Q: The target is the archaeal large ribosomal subunit protein eL30: MNREDIRKELKKILNTGKVYYGVKQARKAIDRGEAKLIIVADNCPEKEEVQNWNIPKIMFDGDGIELGALCGKPFNVSVLTIVDEGEGRLLRMVK

The starting design is a 75-residue minibinder: SPEDPGQVYIPFDPADPARSRRQAEELLRGYSLDDLIEMAGIYRQGAEEVGDELVNDPQFRFARAVILERIAEVA

The two are predicted to dock like this:
């Protein structure tokens, strides 16, 4: 999966869809059945737990600071949960 | 500074906190009071959205502190 394609689709999702930030919010979204896709930073401290979740995943090739920047946040983001892709088409790229 | 307040990353190196502080102070001098207030709001919203995992992060704590200190200086 091309990093530029992820960036392009994620920008659409952030502008027209719905996301949650953080592992705690990801757990809640999964429990509520809202989570469609998660993106995981390569240095996520809970990476072992997250890898065992039964949700489509992108293991992002970058740390939490890089993932945060991709989300337009000036701080660390270890997990991004996509609830609604809006105009984005990222889930179809994950098989 | 020309950077969007929502995209300004403030590095923290726990091995060299004095240098981190000098660099952060230099960076923040480039922002207006309105920009600094916007940054503080972004950090507050981040704490609410993410919760304890972010609030306890050393870089997050450092960045929030130096932003608030700068606001207090220029307000």

How does it sit?

A: The binder's Ile42, Tyr43, Leu54 and Phe60 gather around Pro74 and Phe75 in a target loop. Binder Tyr9 rests on target Ile65, binder Val50 meets target Tyr21, and binder Glu53 hydrogen-bonds to the target backbone at Val23 and Lys24. All structures and binding outcomes here are computed, not measured.

Q: The first round puts leucine in place of binder Val74, which has no stable target contact. Does it outperform the starting design?

A: No, predicted binding is on par. Leucine finds no steady partner either.

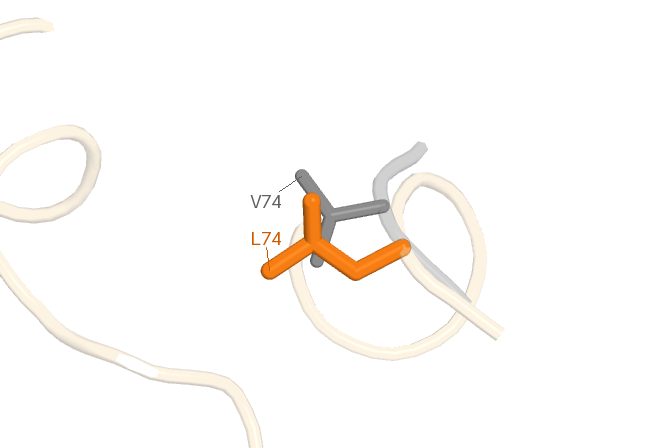
Leucine (orange) in place of Val74 (gray), with no target residue (blue in other close-ups) near enough to show. The close-ups each come from a single predicted structure, whose polar contacts are dashed; the discussion ignores those that don't recur across predictions.

Q: Take leucine in place of Glu49, which grazes target Tyr21, Gln25 and Lys73, and histidine in place of Phe60, which rests on target Phe75. Would you expect a looser hold?

A: Yes, the predicted hold is far looser, with no reliable binding pose. Disturbed aromatic packing may contribute, but either substitution could be responsible.

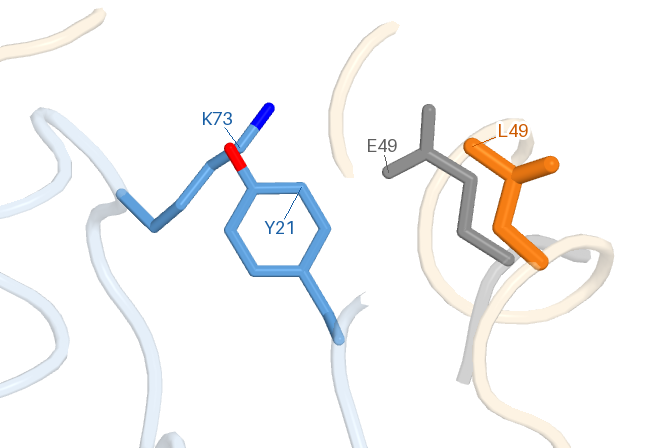
Leucine in place of Glu49, overlaid on the earlier pose near target Tyr21 and Lys73.

Q: Is tryptophan in place of Gln59, which skims target Pro74 and Phe75, an improvement?

A: No, it is a large predicted step backward. Tryptophan keeps no steady target contact, so its bulk may fit this edge poorly.

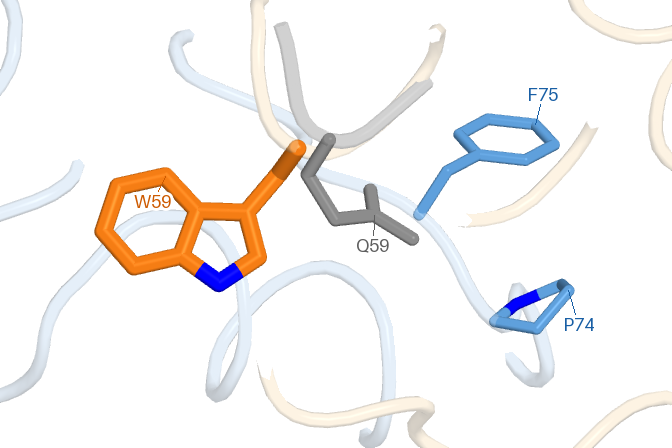
Tryptophan in place of Gln59, with target Pro74 and Phe75.

Q: Both Leu54 and Phe60 lean on target Phe75. Should lysine in place of Leu54 and isoleucine in place of Phe60 leave binding intact, or change it?

A: Predicted binding changes greatly for the worse, and placement becomes uncertain. Adding charge while removing a ring probably spoils a hydrophobic cluster.

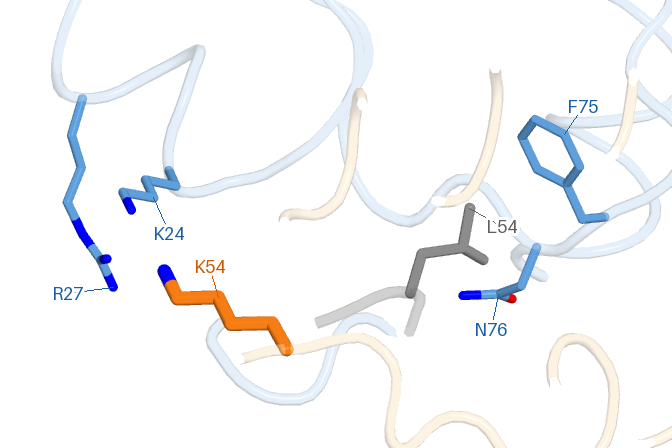
Lysine in place of Leu54, overlaid on the earlier pose near target Lys24, Arg27, Phe75 and Asn76.

Q: Consider tyrosine in place of Val8, which brushes target Pro74, and alanine in place of Pro14, which lacks a steady target contact. Would they hurt the grip?

A: No, they improve the predicted grip, and both enter the parent sequence, the best design so far. Their own contacts are unchanged, but binder Tyr43 gains packing against target Phe75, suggesting an indirect effect of either loop substitution.

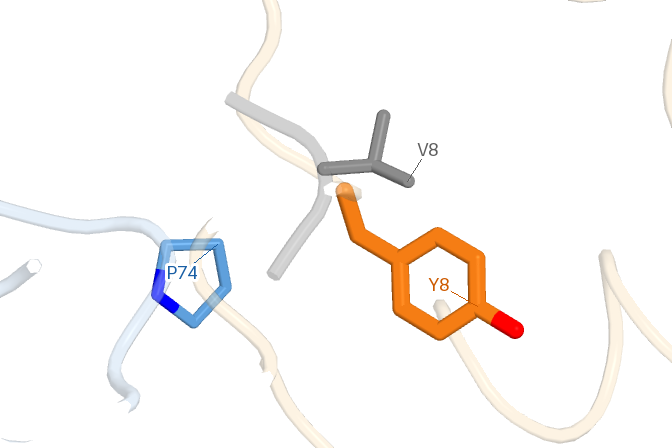
Tyrosine in place of Val8, beside target Pro74.

Q: Does methionine in place of Val50, which sits against target Tyr21, outperform the parent sequence?

A: No, it is predicted to be on par, so valine stays. Methionine reaches target Tyr21 and Val77. Hydrogen bonds form from binder Asp57 to target Asn76 and from binder Glu49's backbone to target Gln25, perhaps offset by Glu49 losing a salt bridge to target Lys73.

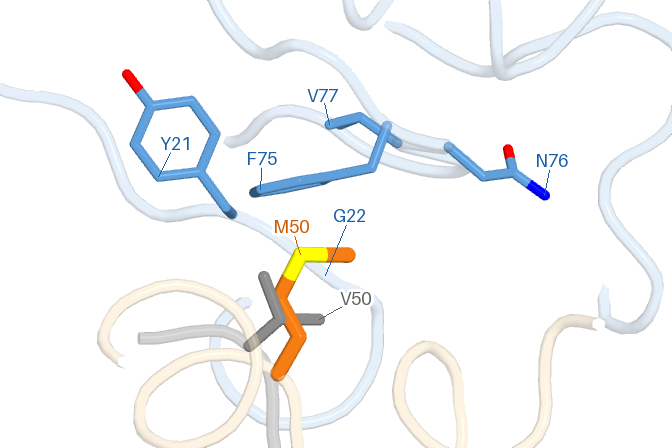
Methionine in place of Val50, near target Tyr21 and Val77.

Q: Take phenylalanine in place of Tyr8, which brushes target Pro74, and proline in place of Glu53, which lies against target Gly22 and Val23 and makes those backbone hydrogen bonds. Would the hold loosen?

A: Yes, the modelled hold loosens sharply. The binder shifts, with Phe8 against target Pro74 and Pro53 only grazing target Val23 and Glu46. Losing glutamate's hydrogen bonds is a likely cause.

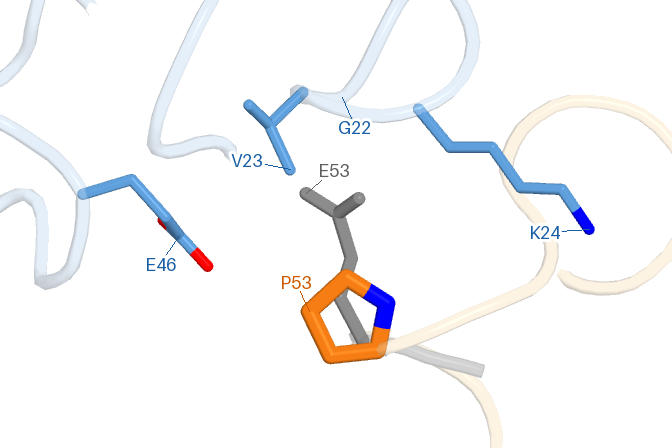
Proline in place of Glu53, with target Gly22, Val23, Lys24 and Glu46.

Q: Glu49 forms a salt bridge with target Lys73, and Val50 meets target Tyr21. Is phenylalanine in place of Glu49, with isoleucine in place of Val50, an improvement?

A: No, predicted binding falls steeply, and no dependable pose emerges. Lost charge or added bulk could be responsible.

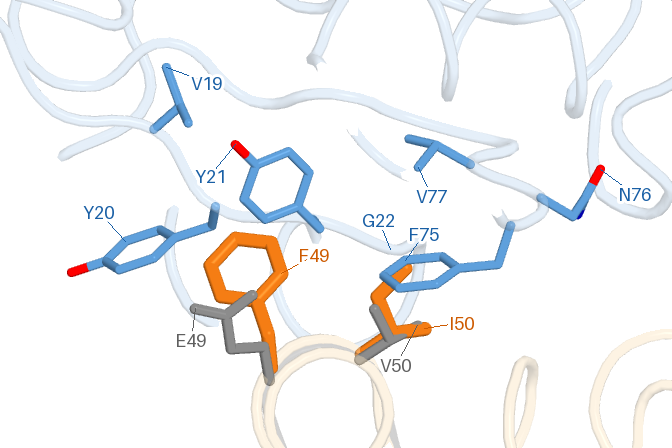
Phenylalanine in place of Glu49 and isoleucine in place of Val50, overlaid on the earlier pose near target Tyr21 and Phe75.

Q: Should asparagine in place of Val50 and valine in place of Leu54, the partners of target Tyr21 and Phe75 respectively, leave binding intact?

A: No, computed binding is much worse. Both new residues touch target Tyr21, and Val54 keeps target Phe75. However, binder Glu53 now approaches target Glu46, and their negative charges may repel.

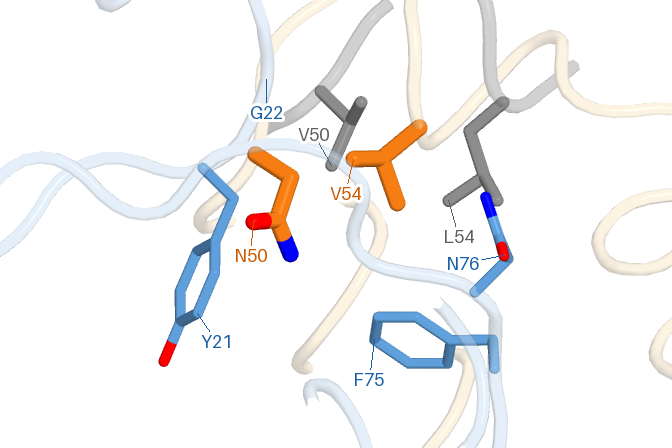
Asparagine in place of Val50 and valine in place of Leu54, near target Tyr21 and Phe75.

Q: Would alanine in place of Gly6, a loop residue just reaching target Lys73, hurt the grip?

A: No, the predicted grip improves, and Ala6 joins the parent sequence. It nestles against target Ala69 and Gly72. Its methyl group probably fills a shallow space and may steady the binder loop.

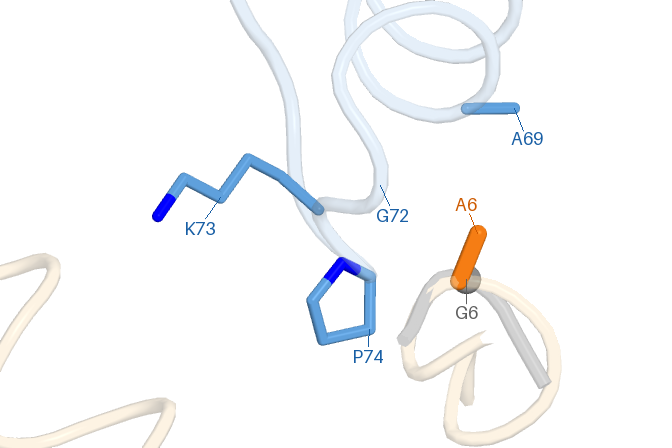
Alanine in place of Gly6, with target Ala69, Gly72, Lys73 and Pro74.

Q: Pro5 skims target Gly72 and Pro74, while Gln59 skims target Ile65 and Pro74 through Asn76. Does phenylalanine in place of Pro5, with tyrosine in place of Gln59, outperform the parent sequence?

A: No, it is predicted to underperform badly. Phe5 has no steady partner, Tyr59 meets target Ile65, the pose moves, and binder Glu49 loses packing against target Tyr21. Bulk at position 59 may again be unwelcome, though losing proline could matter too.

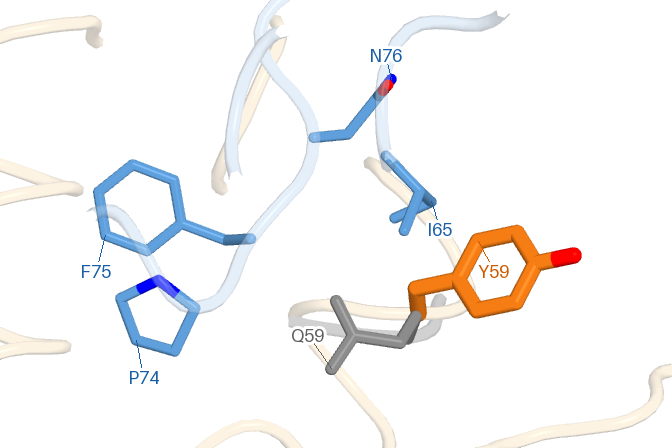
Tyrosine in place of Gln59, with target Ile65, Pro74, Phe75 and Asn76.

Q: This round has only serine in place of Glu53, which hydrogen-bonds to target Val23 and Lys24. Would you expect the hold to loosen?

A: Yes, the predicted hold loosens greatly. Serine merely grazes target Glu46 and seems too short to reach the backbone groups that glutamate engages.

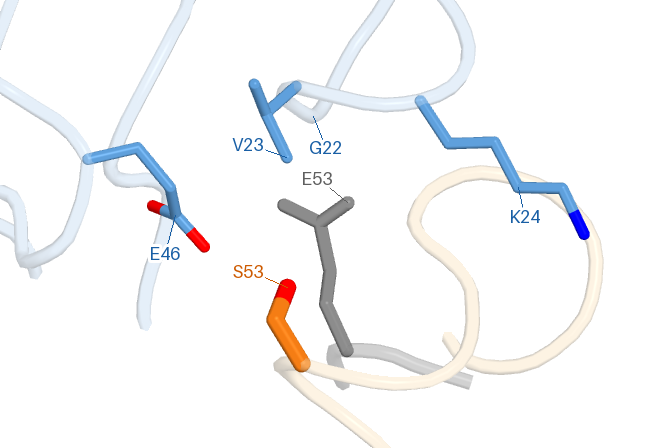
Serine in place of Glu53, with target Gly22, Val23, Lys24 and Glu46.

Q: Ile42 presses on target Pro74, and Asp57 brushes target Asn76. Is proline in place of Ile42, with methionine in place of Asp57, an improvement?

A: No, it is a major predicted setback, without a trustworthy pose. Proline plausibly disrupts the binder's second helix, though methionine's part cannot be separated.

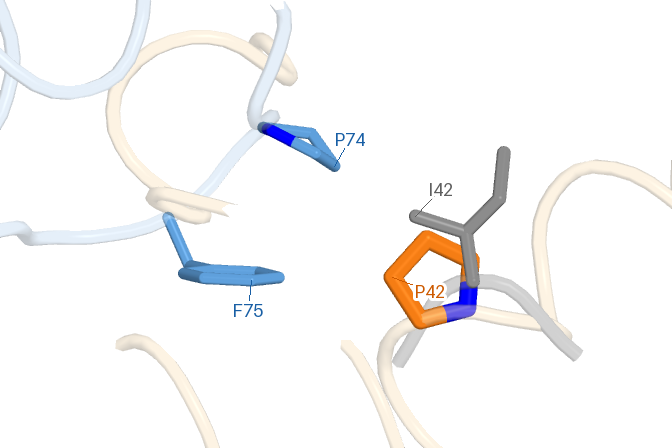
Proline in place of Ile42, overlaid on the earlier pose near target Pro74 and Phe75.

Q: Take aspartate in place of both Glu53, which holds the target backbone, and Leu54, which covers target Phe75. Should I expect binding to change?

A: Yes, modelled binding is far worse. Neither aspartate keeps a steady target contact, although binder Asp52 gains a salt bridge to target Lys24. Aspartate is probably too short at 53 and too polar at 54.

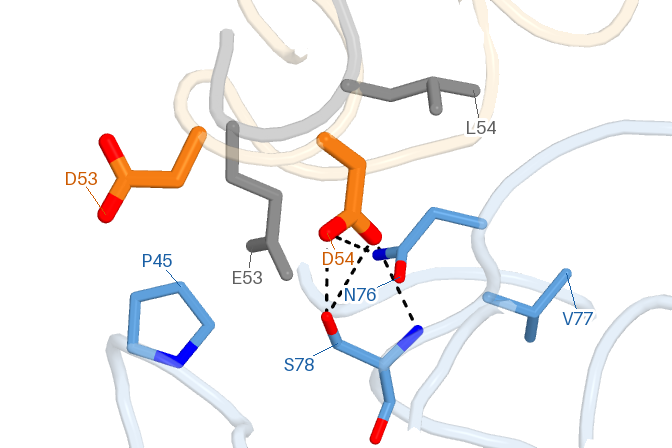
Aspartate in place of Glu53 and Leu54, with the old binder overlaid on the new pose near target Pro45, Asn76, Val77 and Ser78.

Q: Val50 rests on target Tyr21, while Arg64 has no stable target contact. Would glutamine in place of Val50 and methionine in place of Arg64 hurt the grip?

A: No, the computed grip improves, and both enter the parent sequence. Gln50 lies against target Tyr21 and Gly22 and hydrogen-bonds to target Asn76's backbone. Binder Glu49 trades its contacts with target Tyr21 and Lys73 for a backbone hydrogen bond to target Gln25. Glutamine's reach and polar tip may explain the gain, but Met64 could contribute despite lacking a steady target contact.

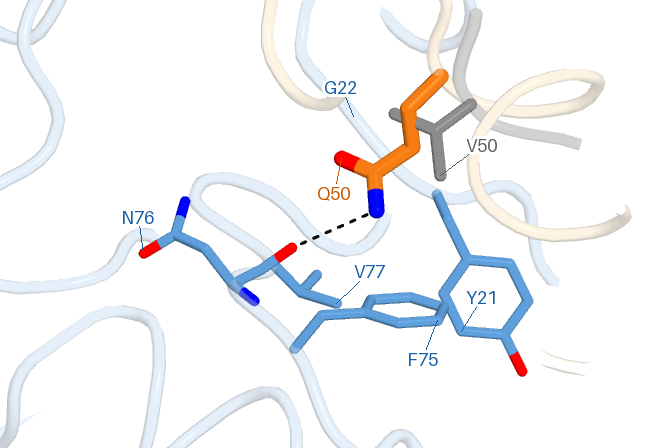
Glutamine in place of Val50, near target Tyr21, Gly22 and Asn76.

Q: Does asparagine in place of Tyr9, now against target Ile65 and Pro74, outperform the parent sequence?

A: No, predicted performance is similar, so tyrosine stays. Asparagine touches target Pro74 and hydrogen-bonds to its backbone, perhaps compensating for losing target Ile65.

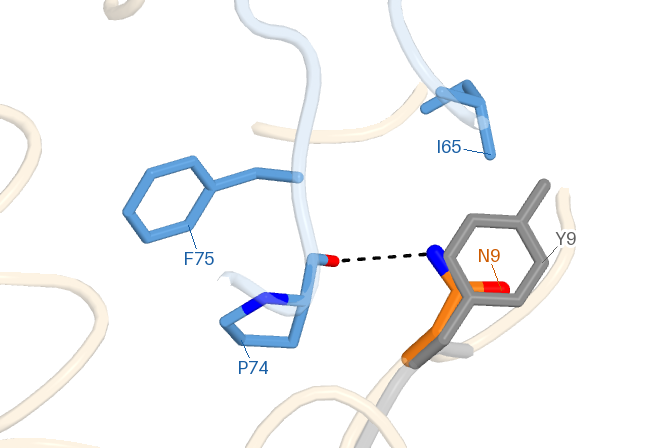
Asparagine in place of Tyr9, with target Ile65, Pro74 and Phe75.

Q: Would tryptophan in place of Gln50, which engages target Tyr21, Gly22 and Asn76, loosen the hold?

A: Yes, the predicted hold is far weaker, and the pose is unresolved. The rigid double ring probably cannot fit where flexible glutamine and methionine do.

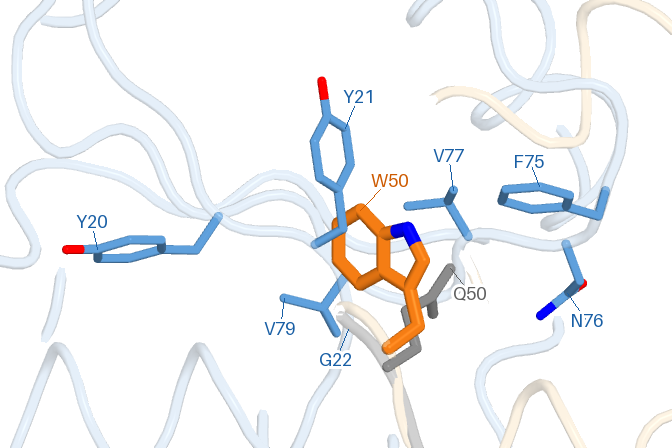
Tryptophan in place of Gln50, overlaid on the earlier pose near target Tyr21, Gly22 and Asn76.

Q: Tyr8 now rests on target Pro74, and Tyr9 on target Ile65 and Pro74. Is methionine in place of Tyr8, with tryptophan in place of Tyr9, an improvement?

A: No, it is a predicted step backward. Trp9 adds target Phe75, but Met8 only brushes target Pro74, and binder Ala6 loses target Ala69 and Gly72. Those losses seem to outweigh the gain.

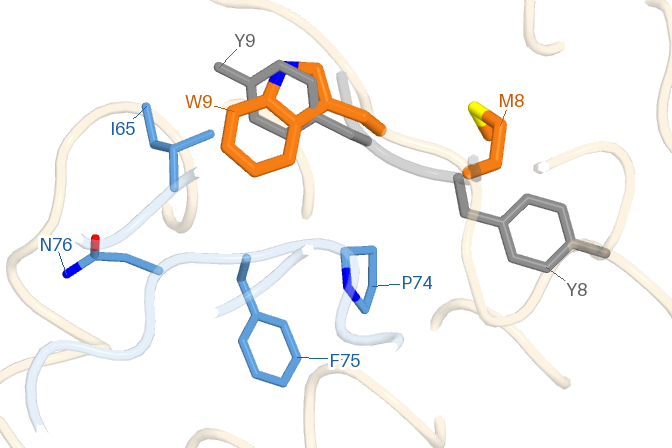
Methionine in place of Tyr8 and tryptophan in place of Tyr9, near target Ile65, Pro74 and Phe75.

Q: Which design comes out best?

A: This one, predicted to bind far better than the start: SPEDPAQYYIPFDAADPARSRRQAEELLRGYSLDDLIEMAGIYRQGAEEQGDELVNDPQFRFAMAVILERIAEVA

It carries Ala6, Tyr8, Ala14, Gln50 and Met64, and its interface is modelled with confidence.

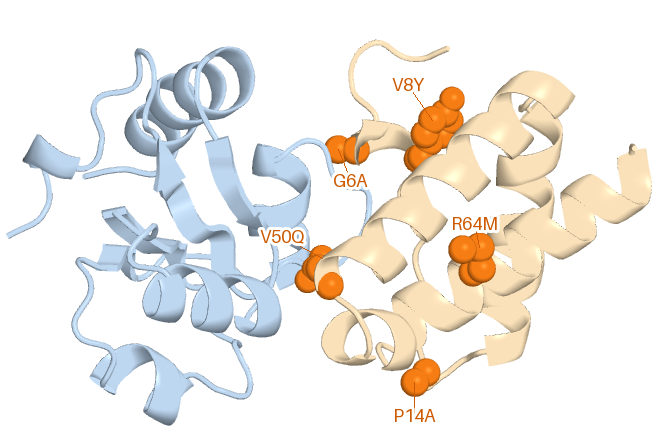
The final complex, with the target pale blue, the binder pale orange and the substituted side chains as orange spheres.

Q: What does this target want from a binder?

A: The predictions favor hydrophobic cover for target Pro74 and Phe75, supplied by binder Tyr8, Tyr9, Ile42, Tyr43, Leu54 and Phe60, although position 9 also accepts asparagine. They favor side chains long enough to hydrogen-bond to the target backbone: binder Glu53 to Val23 and Lys24, binder Gln50 to Asn76, and binder Tyr43 to Pro74. A small alanine at binder position 6 suits target Ala69 and Gly72.

In the binder, they argue against shortening Glu53 or placing tryptophan at 50 or 59. Paired substitutions also suggest avoiding charge at 54, replacement of Phe60, and proline in the contacting helices.